Interviewer: The target is an HTH LytTR-type domain-containing protein from Carnobacteriaceae.

Target sequence: MKLILQENKNLKETIIDITYNVLDRRVKKIIEMVETQSVQLEGRKEEQFYLLNSSDIYYIESVDSLSFLYKESDVFESKEKLYILESILKESSFIRINKSTLLNMDYLESVYPLPNYRLGAKLKNKETLIISRHYLKDIKQYTKI

Starting minibinder: MEFEVNKKYTAPSGLEVFIKKIRLSDSKNEIEIDFILEGKDYTLYMERDPETGKYRRAYYYNEEGNIRYLLMSIVFYMIKLVEKYANQ

Folding the sequences together gives this model.
Amino acid sequence: MKLILQENKNLKETIIDITYNVLDRRVKKIIEMVETQSVQLEGRKEEQFYLLNSSDIYYIESVDSLSFLYKESDVFESKEKLYILESILKESSFIRINKSTLLNMDYLESVYPLPNYRLGAKLKNKETLIISRHYLKDIKQYTKI
Amino acid sequence: MEFEVNKKYTAPSGLEVFIKKIRLSDSKNEIEIDFILEGKDYTLYMERDPETGKYRRAYYYNEEGNIRYLLMSIVFYMIKLVEKYANQ
């Protein structure tokens, strides 16, 4: 893979031009990085409202029709239902991994096998989540080359 | 006050914890819960607002000493246990 860099001080924004023969996993990963949409989400914590960048959120858990947004060392409540958040985050790195959880795949460190066709998901902050059998296909599609 | 619990809980996500003990301050507004996650012992700290009855600031320190938050499904179950033992 050859990288060409050209400085043009007259540009108002950076231009990324990609020429490829085969749309392989390496090229797709660069395209995703350029096109990764950071979505702003509203979170609540101790009666205060925060605007959160979806790129900073590790995962989202639904409990009793409430959604909780987890950053590296913080948690916020969202008023949105999990299926609404899933729709909002459709063009991001978030994937449903079990009936109650959306995982930001950018923070997945590794996976390991568990009984009954499940995977343990080790996150970059050392937390562990469960990828259930029903959602294995979505994980495989995301990680394909 | 200290209560032996010794109960396993499986969250809807499939994550499991073993809840060992609950410790309450005299006011019952400062709560410590000893639990096992992935074979390791941790302590969760949380506070109960005496005016509203809401629980908040439920956190624990991981092995590296960094603040972490449990799944709220687990925290809600822990709160149910706290209220059960506090009202005995």

Designer: All structures and binding outcomes here are a model's predictions, not measurements.

Interviewer: What happens with S73K in the binder's first helix?

Designer: It comes out far behind the starting design in the prediction. The serine hydrogen-bonds to target E61 and rests against target V63, while the lysine variant has no reliable docked position. Lysine could in principle pair with glutamate, but it is probably too long for this spot.

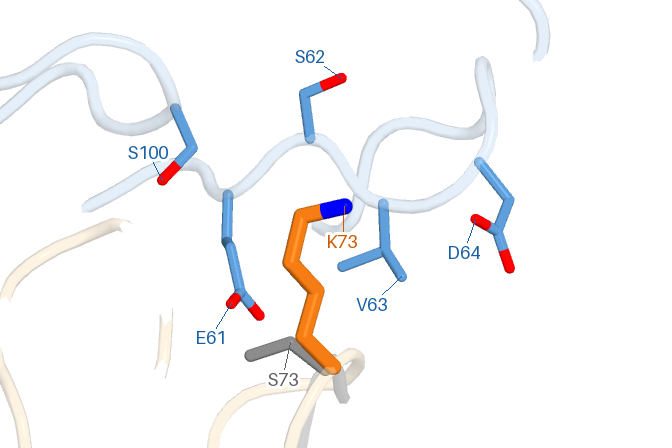
S73K laid onto the earlier design's pose near target E61 and V63, with the old side chain gray, the new one orange and target residues blue. Throughout, dashed lines are the polar contacts of just the one model drawn; the text follows the consensus of the predictions, so the two can differ.

Interviewer: And R68H, on binder strand 8?

Designer: That is a predicted loss. Arginine hydrogen-bonds to target S73 and the backbone of target N125, and lies against target E127. Histidine touches N125 and E127 without those bonds, perhaps for lack of reach.

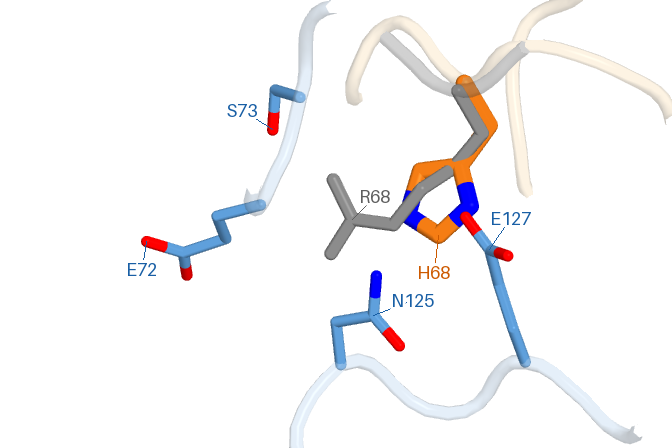
R68H beside target S73, N125 and E127.

Interviewer: What about L71F, in the loop before the binder's first helix?

Designer: The prediction is essentially unchanged. Phenylalanine keeps leucine's contacts with target Y59 and E61 and adds L129, while binder R68 gains a salt bridge to target E127. The ring seems to fit without any net benefit, so leucine stays.

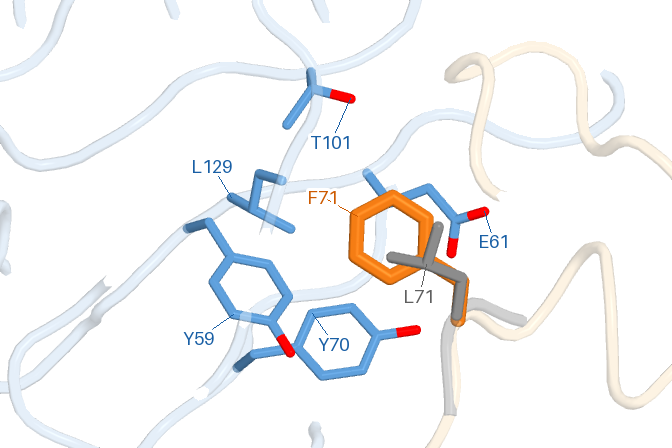
L71F with target Y59, E61 and L129.

Interviewer: How do G14S and L70V fare together?

Designer: They bring a large predicted loss. On binder strand 3, serine only grazes target R118 and I130, as glycine does. In the binder's loop, L70 makes a backbone hydrogen bond to target Y70, which valine hardly contacts. Branching next to the backbone may disturb that bond, though either mutation could be responsible.

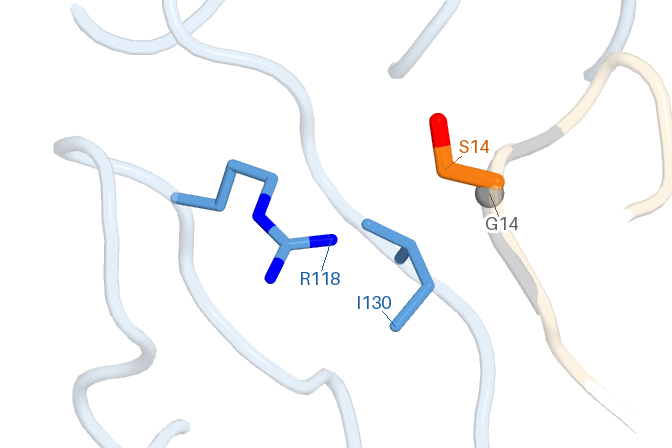
G14S near target R118 and I130.

Interviewer: And G14F with F76R?

Designer: This variant falls far behind in the prediction. Binder F14 now lies against target R118, I130 and S132, and binder R68 against target N125. In the binder's helix, F76 covers target V63 and F68; arginine keeps V63 and forms a salt bridge with target D64, but gives up F68. Losing that aromatic contact may be costly, although the effect of G14F can't be separated out.

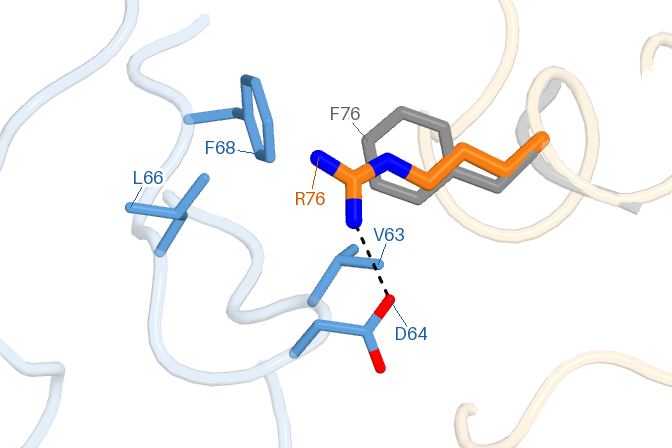
F76R among target V63, D64 and F68.

Interviewer: What do the binder loop mutations Y69W and L71I do?

Designer: The predicted loss is large. Tryptophan keeps tyrosine's contacts with target S73, D74 and V75 and bonds to the S73 backbone, but leaves target Y70. Isoleucine holds target Y59 but loses E61. Binder R68 also loses its bond to target S73 and its contact with E127, while binder K54 gains a salt bridge to target E47. Together the new shapes may unsettle the loop.

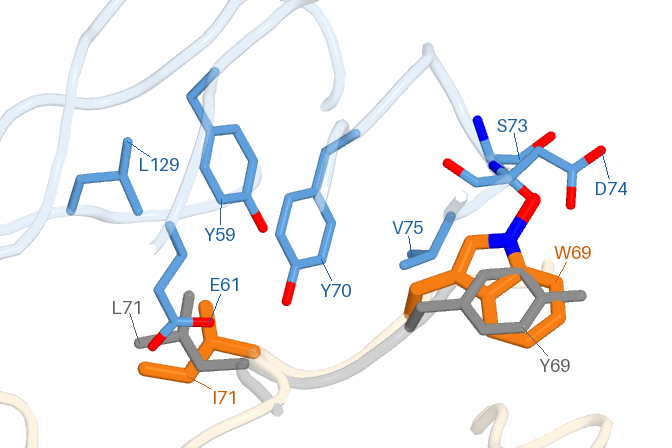
Y69W and L71I with target Y59, E61, Y70, S73, D74 and V75.

Interviewer: What about S73Y in the binder?

Designer: It ends up far behind in the prediction, with no trustworthy binding pose. Tyrosine has a hydroxyl like serine, but on a bulky ring. As with lysine, I suspect there is too little room beside target E61 and V63.

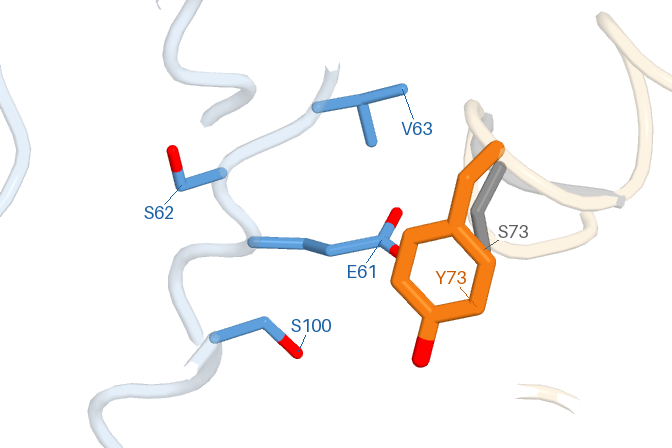
S73Y laid onto the earlier design's pose near target E61 and V63.

Interviewer: And M72N, in the same binder helix?

Designer: A large predicted loss, and the model can't place this variant with confidence. Methionine lies against target F68 while its backbone hydrogen-bonds to target E61 and Y70. Short, polar asparagine probably can't supply the nonpolar contact that helps seat that backbone.

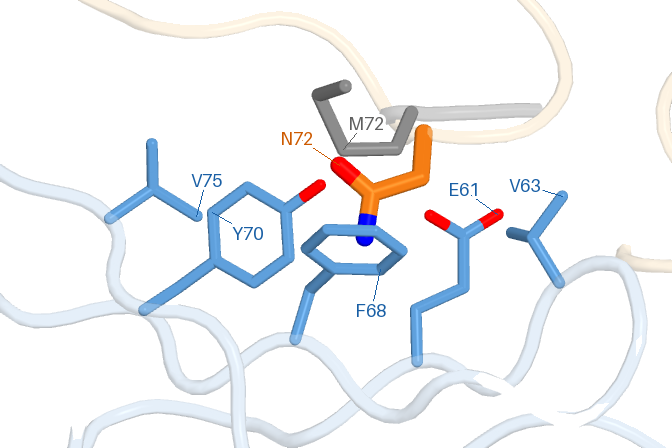
M72N laid onto the earlier design's pose near target E61, F68 and Y70.

Interviewer: How does S73G with F76Y turn out?

Designer: The pair lands far behind in the prediction. Glycine bonds to target E61 through its backbone, but lacks serine's side-chain bond and its contact with target V63. Tyrosine covers target V63 and F68 just as phenylalanine does. The missing serine hydroxyl is a plausible cause, but so is the added tyrosine hydroxyl beside a nonpolar patch.

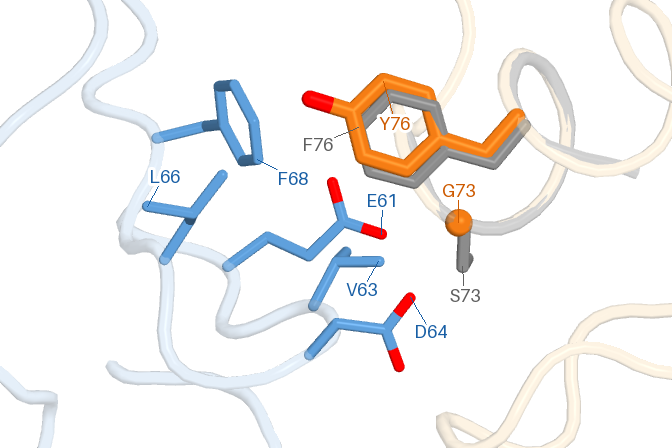
S73G and F76Y with target E61, V63 and F68.

Interviewer: What does R68Q do on the binder?

Designer: It comes out behind in the prediction. Glutamine still touches target E127, but arginine's hydrogen bonds to target S73 and the N125 backbone disappear. With the histidine result, that suggests arginine's length and charged tip suit this site.

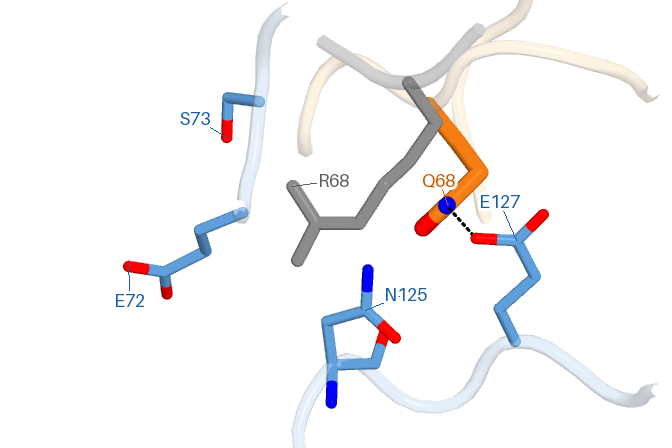
R68Q beside target S73, N125 and E127.

Interviewer: And E38F together with N66E?

Designer: They give a predicted gain and carry forward as the best design so far. In a binder loop, phenylalanine trades glutamate's hydrogen bond to target T128 for packing against L114 and T128. On binder strand 8, asparagine has no lasting contact, whereas glutamate forms a salt bridge with target K126. Binder G14 also gains a backbone bond to target R118, and binder E64 and R68 settle against target K126 and N125, respectively. Nonpolar packing and charge pairing could both contribute.

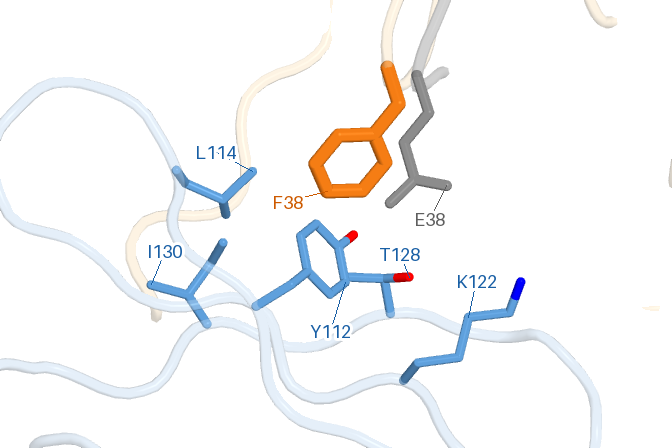
E38F near target Y112, L114, T128 and I130.

Interviewer: What about L15Q, on binder strand 3?

Designer: It moves ahead of the best design so far in the prediction, and is kept. Leucine leans on target I130, while glutamine hydrogen-bonds to the backbone of target T128. Binder S73 adds a backbone bond to target E61. On the other hand, binder F38 leaves target L114, binder L71 leaves target Y59, and binder R68 stops bonding to target S73. Satisfying an exposed backbone group may outweigh those losses.

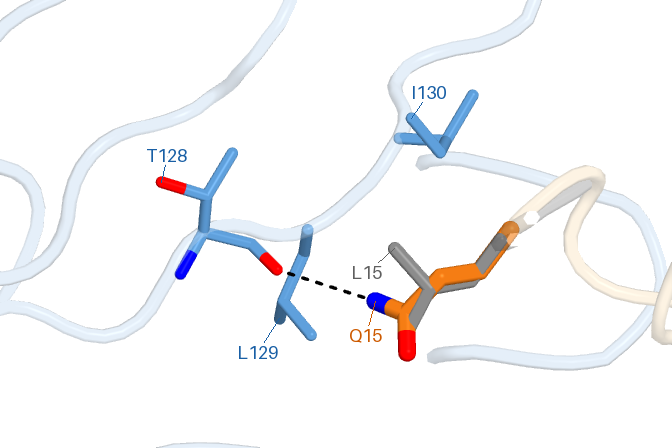
L15Q beside target T128, L129 and I130.

Interviewer: How does F38M compare?

Designer: It is a predicted loss. By now the binder's phenylalanine rests on target T128 and I130, whereas methionine only brushes target Y112 and T128. Binder R68 regains its bond to target S73, which evidently doesn't compensate. A broad, rigid ring seems to cover this surface better than a flexible chain.

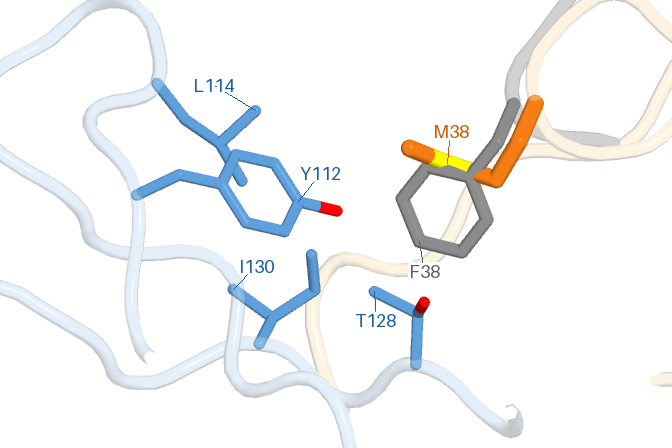
F38M near target Y112, T128 and I130.

Interviewer: And S13A with R68Y?

Designer: The prediction puts them far behind. The binder's loop residue S13 makes backbone hydrogen bonds to target N98 and S100, which alanine merely skims. Tyrosine preserves arginine's contacts with target N125 and E127, including the bond to the N125 backbone. Binder L71 regains target Y59, but binder E64 and E66 lose target K126, and binder I67 loses its backbone bond to target S73. The disruption is widespread, and I can't assign it to either mutation alone.

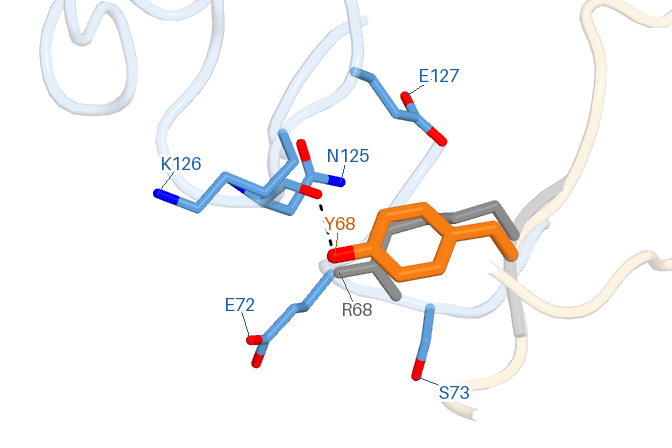
R68Y with target S73, N125, K126 and E127.

Interviewer: What happens with Q15E and L71A?

Designer: There is a large predicted loss, and no dependable pose. Unlike the binder's glutamine, charged glutamate can't donate a hydrogen bond, which may matter at the backbone of target T128. Alanine removes most of the side chain that meets target E61. Either could be the cause.

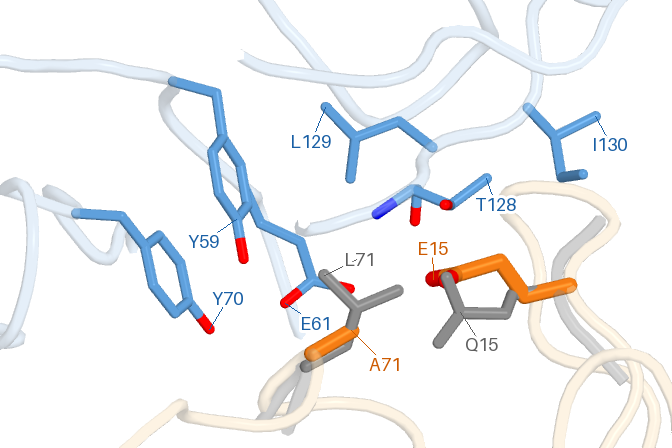
Q15E and L71A with target Y59, E61, T128 and I130.

Interviewer: And I67E, on binder strand 8?

Designer: It comes out behind in the prediction. Its backbone bond to target S73 survives, while binder R68 regains its bond to that serine and binder L71 regains target Y59. The contacts don't explain this result.

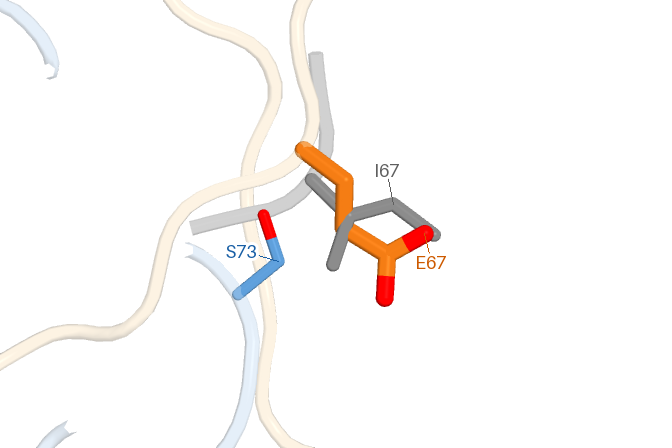
I67E beside target S73.

Interviewer: What does Y69K do in the binder's loop?

Designer: It yields a predicted gain and becomes the best design so far. Tyrosine lies across target Y70, S73, D74 and V75. Lysine keeps all but S73 and adds a salt bridge to D74. Binder L71 recovers target Y59, though binder I67 loses its backbone bond to target S73. Lysine probably suits the site because its carbon chain packs while its tip meets the acid.

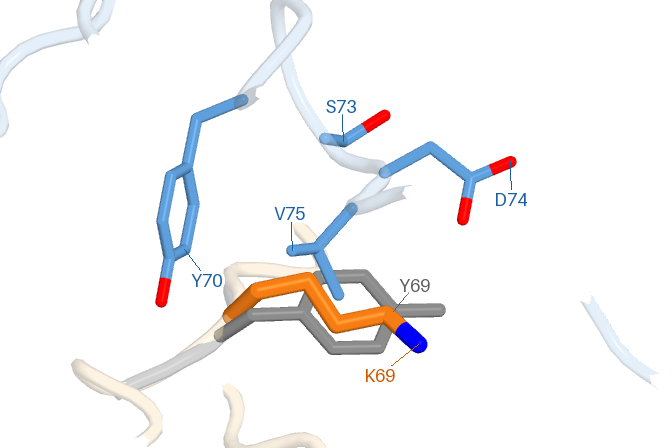
Y69K with target Y70, S73, D74 and V75.

Interviewer: What about R57K, in another binder loop?

Designer: The prediction stays about level, so arginine remains. It forms a salt bridge with target E46, which lysine scarcely reaches. That bridge appears to contribute little.

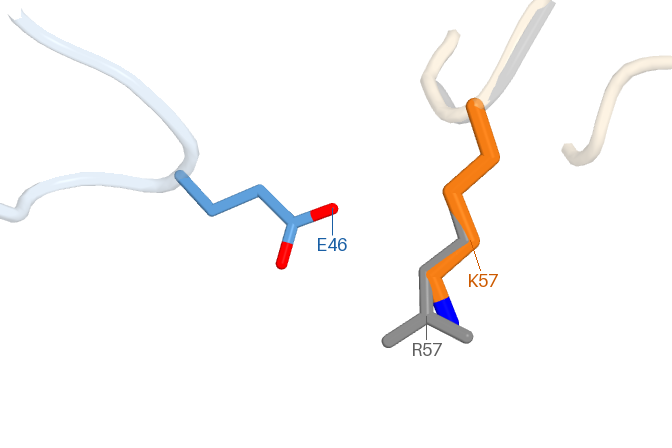
R57K near target E46.

Interviewer: And F38D with K69Y?

Designer: This variant trails far behind in the prediction. Aspartate hydrogen-bonds to target T128 but gives up the ring's packing on T128 and I130. Tyrosine restores contact with target S73 but forfeits the salt bridge to D74. Binder R68 bonds to target S73 again, while binder E66 loses its bridge to target K126. K69Y reverses an earlier gain, so it probably contributes, but the share due to F38D is unknown.

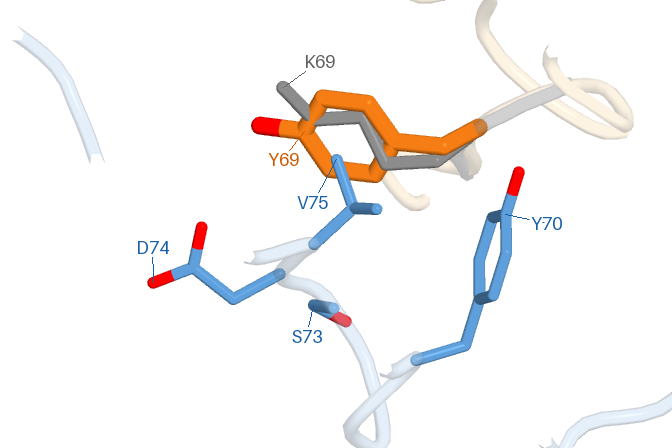
K69Y with target Y70, S73, D74 and V75.

Interviewer: Which design is best overall?

Designer: The one carrying L15Q, E38F, N66E and Y69K. It comes out far ahead of the start in the prediction, with a confidently modelled interface.

Final sequence: MEFEVNKKYTAPSGQEVFIKKIRLSDSKNEIEIDFILFGKDYTLYMERDPETGKYRRAYYYNEEGEIRKLLMSIVFYMIKLVEKYANQ

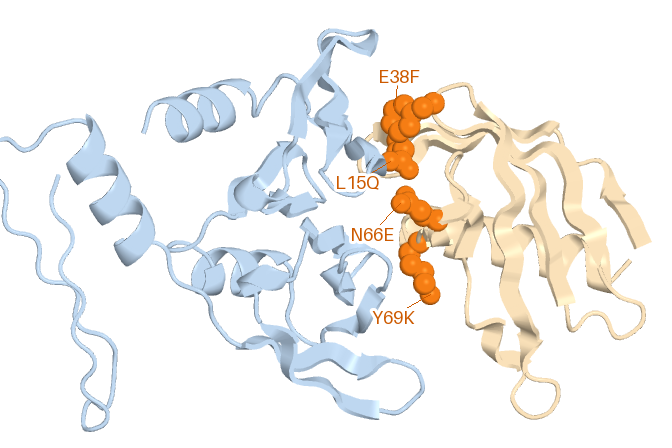
The final complex, with the target pale blue, the binder pale orange and side chains that differ from the start as orange spheres.

Interviewer: So what does this target want from a binder?

Designer: The predictions favor a close fit around target E61, V63 and F68. On the binder, that means a small hydrogen-bonding serine at 73 and nonpolar methionine at 72. Phenylalanine at 76 covers the same patch, though it is only changed alongside other mutations. Binder position 71 accepts leucine or phenylalanine against target Y59 and E61.

Nearby, they favor binder R68 reaching the backbone of target N125, binder K69 pairing with target D74 and, less certainly, binder E66 pairing with target K126. Around target T128 and I130, they favor an aromatic ring at binder position 38 and a glutamine at 15 that bonds to the target's backbone. Binder S13 adds backbone bonds to target N98 and S100.

The predictions argue against bulk at binder position 73, a short polar residue at 72, histidine or glutamine at 68, glutamate at 67 and methionine at 38. An added salt bridge is no guarantee of a predicted gain, especially when packing is lost along the way.